# Swap by swap: a nanobody against a DUF3052 protein

The target is a DUF3052 domain-containing protein from *Deinococcus*.

Target sequence: MHLKPELRIQVFGEPQPTPEEHITGNTTADPDAVVAHAHNQQELEALLPDLRGAIKKNTLIWLLYPKGNKAFHRDTIHTFMRTQGLQGTSMISVDKIWSAMRFKMLD

Starting nanobody, numbered sequentially along the chain: EVQLVESGGGLVQAGGSLGLSCSASGLIFFIFDMGWYRQAPGKQREFVARIDSDGNTNYADTVKGRFTISRDNAKNTVYLQMNSLKPEDTAVYYCSSSLNGRPEYWGQGTLVTVSS

The two are predicted to dock like this:
């Protein structure tokens, strides 16, 4: 019997409904995915250093942001993240409160 | 703890329709690709349908045009609508989730029986 590698997902940002480890209880370095929550630009800027420290070339990167914020939305986030070396690749609706944008590292 | 729970299986006559659901818990659902596989008695498990996080779908040739996969991220649920059912569709249907092309989790399965 072959054991599957544990999926490692690292979560950033507040508030989160249950800020618990979501697949494994022991997240190691080099997560398979990072999932970040930001309510506004200030929160996004605050989480970026830790997020960048966690990601590698193939890490899945998702940012959740609230719907209906005219100062912090799809276009402002996409433009800002490009200046940070992160290209938006898709956008989806998660629920009535949150949208999400996926990113990849520019190289 | 991750759980995928299928429901909606049952007995249906050929030509009929059946809708399956898979409820997921313990994972960040929206980042996962979701899929359906099936296994008839004595056969290998085979791919049926997949829907990725962006909503793009893919189907096995044997079910194209008859089955439709969909997802509802707010409800952590993936669905399989099966139309024009044939006896060859009789199988245990399994929900799966995958990340980066790797199936990570499986449900316990739900039995679909199509009588001729």
């Amino acid at each position: 019997m072959h054991l599957k590698p544990e999926l490692r997902i690292q979560v950033f940002g507040e508030p989160q409904p249950t800020p618990e480890e979501h697949i494994t209880g022991n997240t190691t370095a080099d997560p398979d995915a990072v999932v970040a929550h930001a309510h506004n630009q200030q929160e996004l800027e605050a989480l970026l250093p830790d997020l960048r420290g966690a990601i590698k070339k193939n890490t899945l990167i998702w940012l959740l942001y609230p719907k209906g914020n005219k100062a912090f939305h799809r276009d402002t986030i996409h433009t800002f993240m490009r200046t940070q070396g992160l290209q938006g690749t898709s956008m989806i609706s998660v629920d009535k409160i949150w949208s999400a944008m996926r990113f990849k590292m520019l190289d | 703890e991750v759980q995928l729970v299928e429901s909606g299986g049952g007995l249906v006559q050929a030509g009929g329709s059946l809708g399956l659901s898979c409820s997921a818990s313990g994972l960040i659902f929206f980042i996962f690709d979701m899929g359906w596989y099936r296994q008839a008695p004595g056969k290998q498990r085979e791919f049926v349908a997949r829907i990725d996080s962006d909503g793009n779908t893919n189907y096995a040739d044997t079910v194209k045009g008859r089955f439709t996969i969909s997802r509802d991220n707010a409800k952590n649920t993936v669905y399989l609508q099966m139309n024009s059912l044939k006896p060859e569709d009789t199988a245990v249907y399994y929900c799966s989730s995958s990340l980066n092309g790797r199936p990570e989790y499986w449900g316990q399965g739900t039995l679909v029986t199509v009588s001729s």

All structures and binding effects here are computed rather than measured, reflecting a structure prediction model's view of the interface.

## Round 1: D54E, L99K, N100G

The binder's Asp54, in CDR2, hydrogen-bonds to target Ser90. In CDR3, Leu99 rests against target Leu7 and Leu60, while Asn100 grazes target Asp32 and Leu60. The variant ranks far worse than its parent, the starting design, and has no reliable docked structure. Placing a charged lysine between two leucines is a plausible cause, though any of the swaps could contribute.

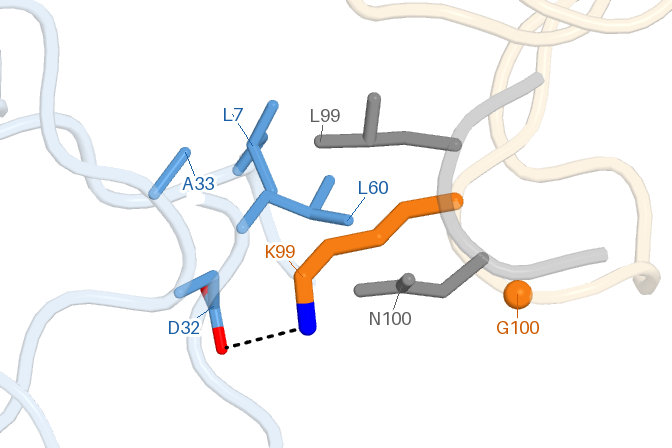
L99K and N100G near target Leu7, Asp32 and Leu60, with old side chains gray, new ones orange and target residues blue. Each close-up shows one of several predicted models, with close polar atoms joined by dashes; the text counts only contacts that most of the models share.

## Round 2: L27M, I31L, F32V

In CDR1, Leu27 has no steady partner, Ile31 lies against target Val35 and Trp62, and Phe32 meets target Leu7. The predicted effect is strongly negative, and the binder cannot be placed with confidence. All three positions stay hydrophobic, which suggests that shape and size matter in this loop.

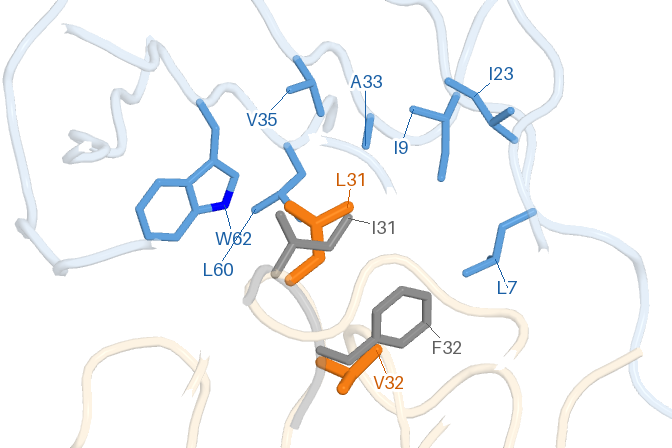
I31L and F32V near target Leu7, Val35 and Trp62.

## Round 3: I28H, F30W, P103E

The binder's Ile28 contacts target Val35, and its Phe30 nestles among target Trp62, Leu64, Ile92, Val94 and Ala100. Pro103, in CDR3, makes no lasting contact. This combination ranks far worse, with no dependable model of the complex. Tryptophan may overfill the hydrophobic patch, or histidine may be too polar beside the valine.

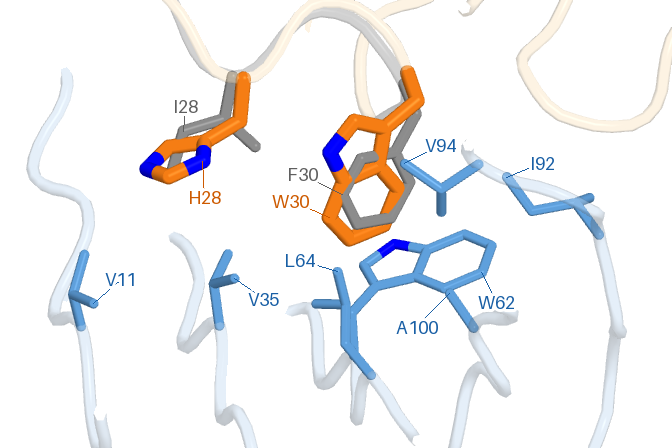
F30W and I28H among target Val35, Trp62, Leu64, Ile92 and Val94.

## Round 4: N100Q

The binder's Asn100 only brushes target Asp32 and Leu60. With glutamine there, the design ranks better and becomes the parent. Gln100 hydrogen-bonds to the backbone of target Asn58, probably because an extra methylene lets the same amide reach farther. The gain comes even though binder Arg102 now sits near the similarly charged target Lys4.

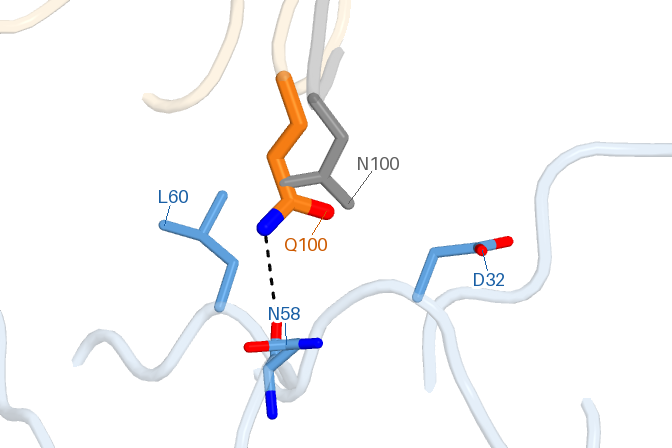
N100Q beside target Asp32, Asn58 and Leu60.

## Round 5: I28V, L99R, E104P

In the new parent, Ile28 contacts target His22 and Val35, Leu99 meets target Leu7 and Leu60, and Glu104 also leans on that Leu7. The predicted effect is large and negative, leaving no trustworthy pose. Arginine may suit the target leucines poorly, while proline could distort CDR3.

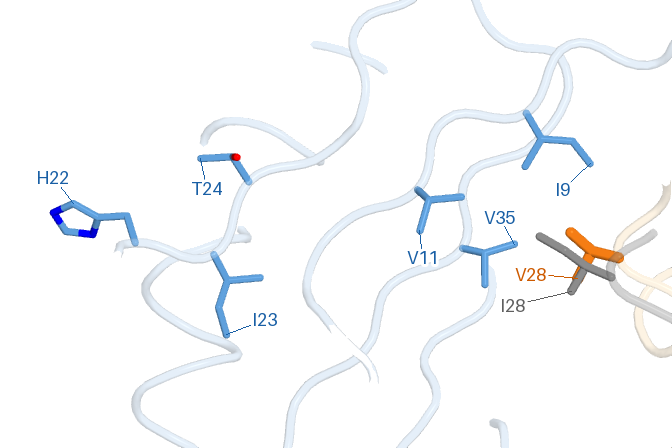
I28V near target His22 and Val35.

## Round 6: L27P, S53T, E104I

The binder's Leu27 skims target Glu21 and His22, Ser53 in CDR2 lightly touches target Trp62, Ile92 and Arg102, and Glu104 rests on target Leu7. The variant ranks far worse. It still docks, with Pro27 against target Pro19, Thr53 against target Trp62 and Ile104 against target Leu7. These contacts do not explain the drop.

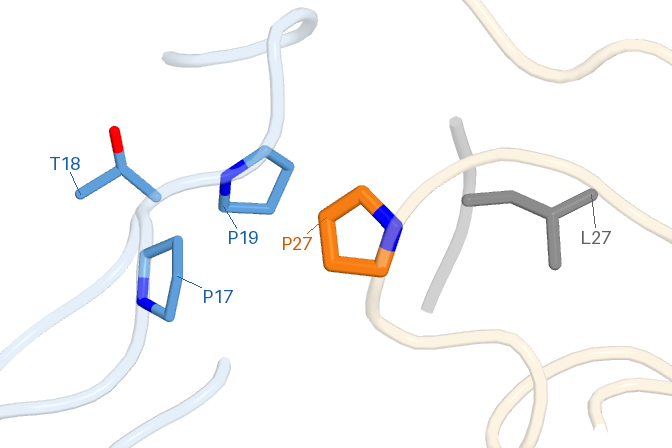
L27P near target Pro17, Thr18 and Pro19, with the old binder laid onto the new pose.

## Round 7: I28M, S53K, Q100S

The parent's Ile28 touches target His22 and Val35, Ser53 grazes target Trp62, Ile92 and Arg102, and Gln100 bonds to the backbone of target Asn58. Together the swaps have a strongly negative predicted effect, and no convincing complex emerges. Serine may be too short to keep the hydrogen bond, and lysine could repel target Arg102.

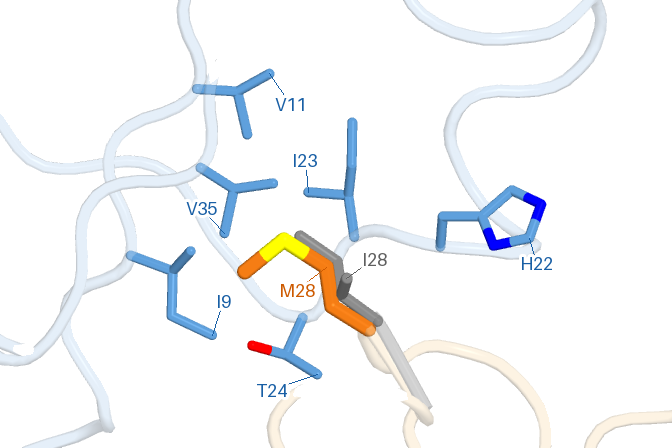
I28M near target His22 and Val35, with the variant laid onto the parent's pose.

## Round 8: R102K

The binder's own Arg102, in CDR3, lies close to another positive residue, target Lys4. Lysine ranks about the same, so the parent stays. Lys102 has no steady target contact, suggesting that the nearby like charge costs little.

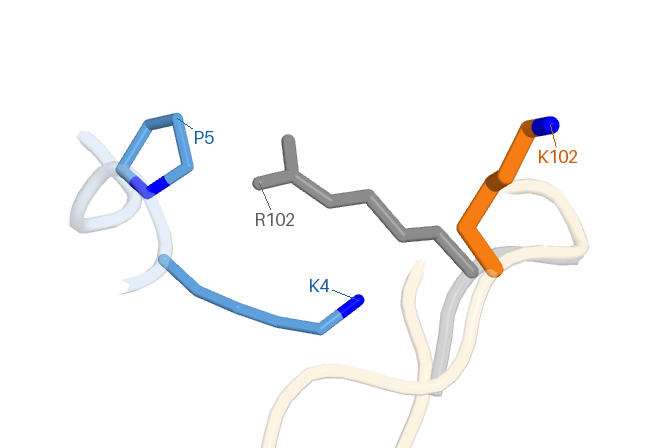
R102K near target Lys4 and Pro5.

## Round 9: G26I, L99I, Y105L

Gly26 in CDR1 brushes target Glu20, Ile23 and Thr24. In CDR3, Leu99 sits on target Leu7 and Leu60, and Tyr105 grazes target Leu7 and Thr24. The result ranks far worse, and its placement is uncertain. A bulky replacement for glycine may crowd CDR1, or isoleucine's different branching may fit the leucines poorly.

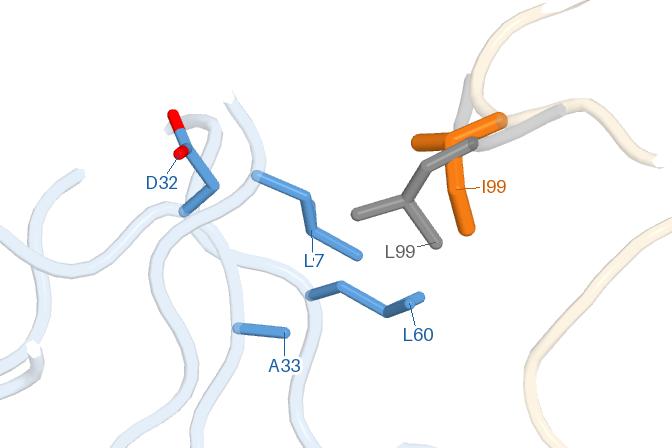
L99I near target Leu7, Ala33 and Leu60.

## Round 10: F32Y, S53V, Q100R

The binder's Phe32 contacts target Leu7 and Ile9, Ser53 just reaches target Trp62, Ile92 and Arg102, and Gln100 bonds to the backbone of target Asn58. The predicted effect is positive, and all three swaps enter the parent.

Tyr32 keeps the contact with target Leu7, and Val53 settles against target Trp62. Arg100 forms a salt bridge with target Asp32 and hydrogen-bonds to the backbones of target Asp32 and Asn58. Both the charge pairing and valine's nonpolar surface on the aromatic ring could help, but their shares cannot be separated.

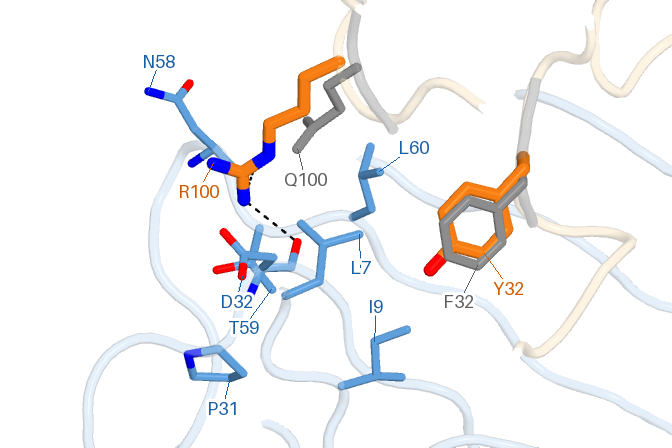
Q100R and F32Y near target Leu7, Ile9, Asp32 and Asn58.

## Round 11: F30W, V53L, R100Y

The parent's Phe30 fills the patch around target Trp62, Val53 touches the same tryptophan, and Arg100 engages target Asp32 and Asn58. Replacing them has a sharply negative predicted effect, with no credible pose. Tyrosine cannot keep the salt bridge. F30W also appears in round 3, so crowding is again a suspect, though the swap is never tested alone.

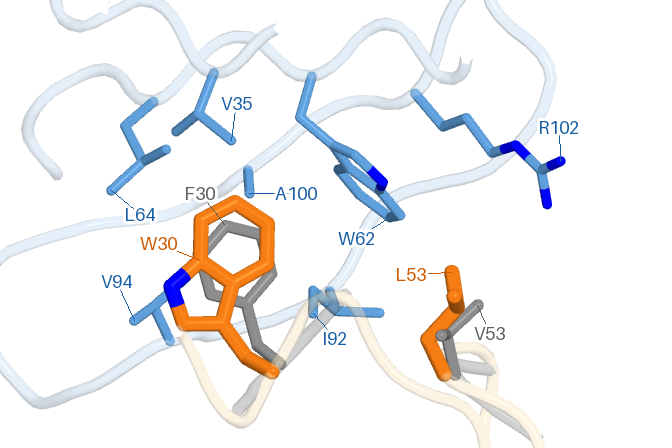
F30W and V53L near target Trp62, Leu64, Ile92 and Arg102.

## Round 12: R102K, P103G, E104S

Of these CDR3 residues, only Glu104 has a steady partner, target Leu7. The ranking is essentially unchanged, and the parent is kept. Lys102 gains a salt bridge with target Asp32, while Gly103 and Ser104 skim target Pro5. A new salt bridge need not bring a net gain; here the lost leucine contact may offset it.

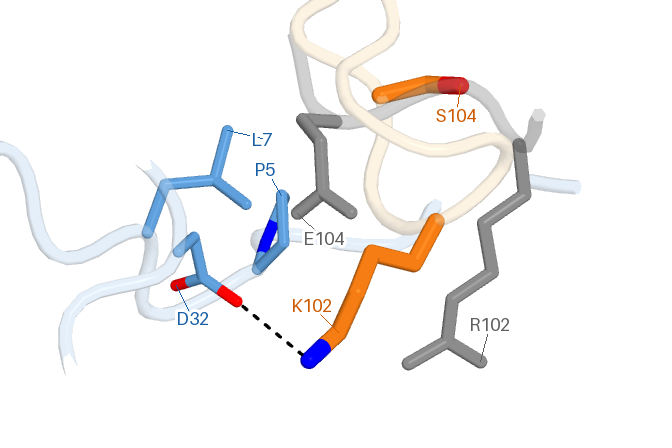
R102K and E104S near target Pro5, Leu7 and Asp32, with the old binder laid onto the new pose.

## Round 13: S98D, P103G, E104S

In CDR3, Ser98 and Pro103 have no lasting contacts, and Glu104 leans on target Leu7. This variant ranks better and takes over as the parent.

The new residues hardly meet the target, with only Gly103 brushing its Leu7, but their neighbors change partners. Binder Arg102 now lies against target Asp32 and takes over the bond to the target Asn58 backbone from binder Arg100. Meanwhile, target Arg102 loses a salt bridge with binder Asp54 and ends up near binder Arg100. The benefit may therefore be indirect, through a reshaped CDR3. Comparison with round 12 points toward Asp98, the retained binder Arg102, or both.

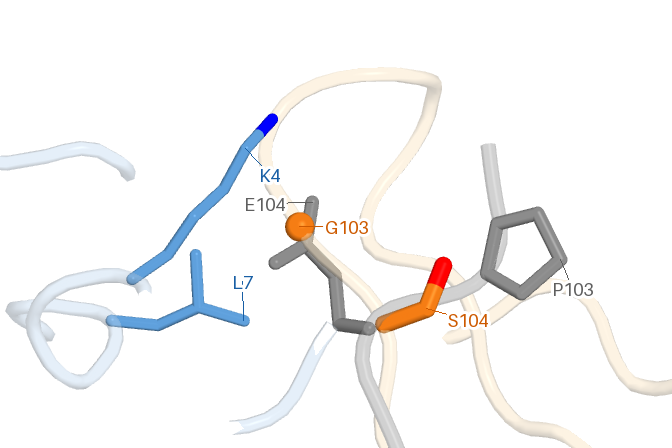
E104S and P103G near target Lys4 and Leu7.

## Round 14: L27R, V53I, Y105S

The parent's Leu27 grazes target Glu21, Val53 meets target Trp62, and Tyr105 now rests on target Leu7. The predicted effect is strongly negative.

Arg27 forms a salt bridge with target Glu21 and bonds to the backbones of target Pro15 and Gln16. Binder Ile28 gains target Ile9 and Ile23, and Ile53 keeps the tryptophan contact. However, binder positions 32 and 105 both lose target Leu7, and the hydrogen bonds from binder Asp54 and Asn73 to target Ser90 and Ser93 disappear. The new contacts seem a poor trade for the established ones.

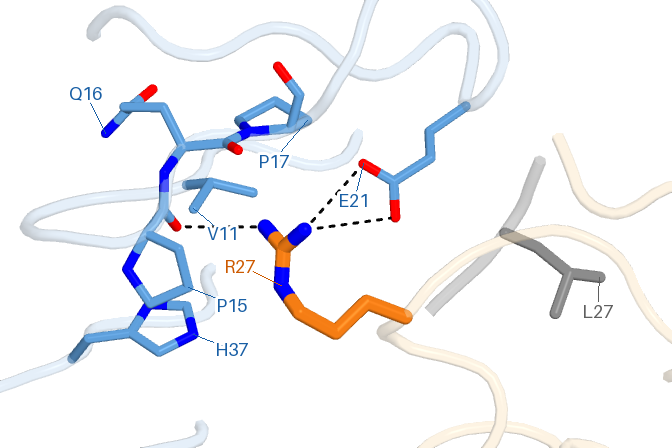
L27R near target Pro15, Gln16 and Glu21, with the old binder laid onto the new pose.

## Round 15: F30T, R102K, Y105N

The binder's Phe30 occupies the hydrophobic patch, its Arg102 contacts target Asp32, Asn58 and Leu60, and its Tyr105 touches target Leu7. The design ranks far worse and finds no reliable pose. Exchanging two aromatic rings for small polar groups probably removes needed packing. R102K may also matter now that the arginine has partners.

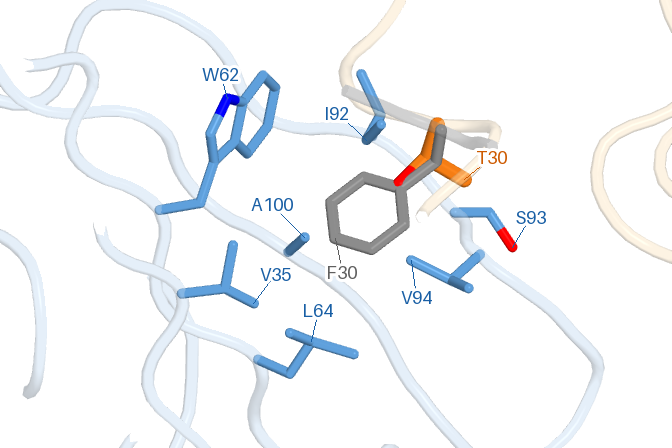
F30T among target Trp62, Leu64, Ile92 and Val94, with the variant laid onto the parent's pose.

## Round 16: R100Q

The binder's Arg100 now lies on target Leu60, near the positive charge of target Arg102. The predicted effect is roughly neutral, and the parent stands. Gln100 keeps the leucine contact, and binder Tyr105 gains a hydrogen bond to the backbone of target Leu7. In this version of the loop, a long side chain seems to serve with or without a charge.

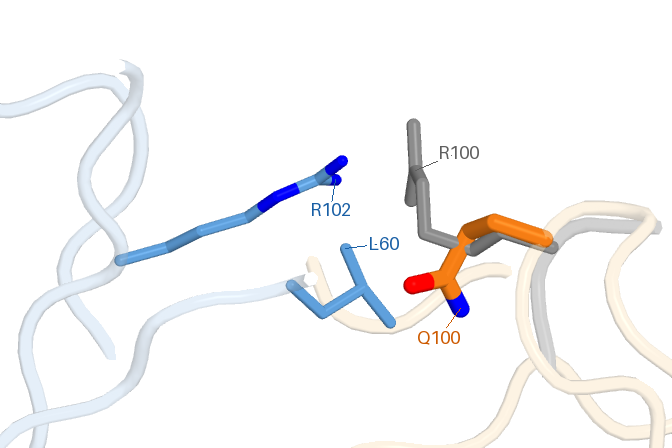
R100Q beside target Leu60 and Arg102.

## Round 17: L99M

The binder's Leu99 sits against target Leu7 and Leu60. Methionine ranks worse and is not carried forward. It keeps both contacts and also reaches target Ile9 and Ala33, but binder Arg102 no longer rests on target Asp32. The longer, more flexible chain may touch more while fitting less snugly or disturbing the loop.

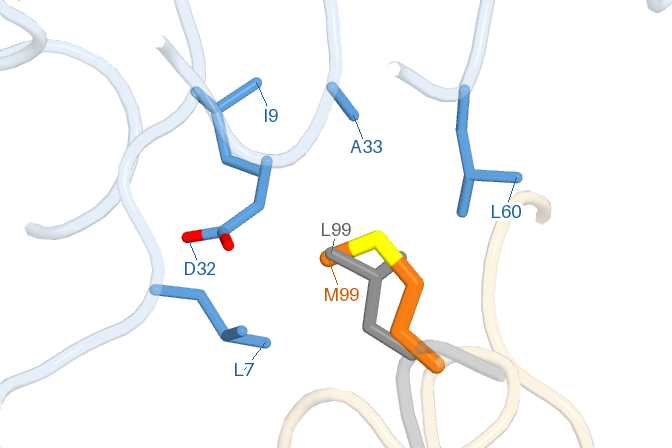
L99M among target Leu7, Ile9, Ala33 and Leu60.

## Round 18: F30K, I31V, Y32G

In CDR1, Phe30 fills the patch around target Trp62, Ile31 contacts target Val35 and Trp62, and Tyr32 meets target Leu7. The variant ranks far worse, with no well-defined complex, so the parent remains. Putting a charge in the patch while shrinking the adjacent side chains likely dismantles the hydrophobic center of the interface.

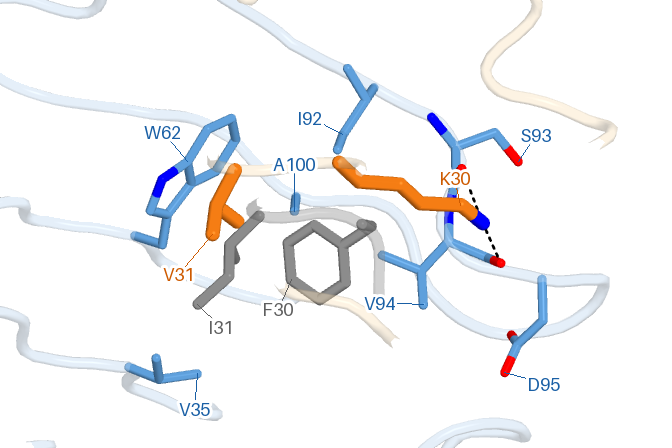
F30K and I31V near target Val35, Trp62, Ile92 and Val94.

## The final design

The best design comes from round 13 and carries F32Y, S53V, S98D, N100R, P103G and E104S relative to the start. It ranks far better than the starting nanobody, and its interface is predicted with confidence.

Final sequence: EVQLVESGGGLVQAGGSLGLSCSASGLIFFIYDMGWYRQAPGKQREFVARIDVDGNTNYADTVKGRFTISRDNAKNTVYLQMNSLKPEDTAVYYCSSDLRGRGSYWGQGTLVTVSS

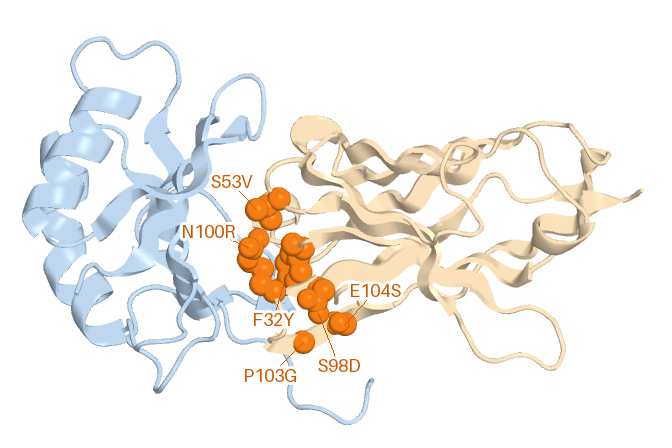
The final complex, with the target pale blue, the binder pale orange and side chains that differ from the start as orange spheres.

## What this target wants from a binder

The predictions favor close-fitting hydrophobic side chains over the target's strands. Binder Phe30 sits among target Trp62, Leu64, Ile92, Val94 and Ala100, supported by the binder's aliphatic Ile28, Ile31 and Val53. Binder Tyr32, Leu99 and Tyr105 cover target Leu7, with leucine preferred to methionine at 99.

Polar contacts surround this center. Binder Asp54 bonds to target Ser90, and framework Asn73 and Ala74 bond to the backbone of target Ser93 and Val94. Long polar CDR3 side chains are favored near target Asp32, Asn58 and Leu60: glutamine or arginine at 100, with arginine at 102 in the final loop.

The predictions disfavor designs that resize Phe30, put charge at binder positions 30 or 99, shrink the aromatics at 32 or 105, or trade central contacts for peripheral ones. These cautions come from combined swaps, so each is an inference about the individual position.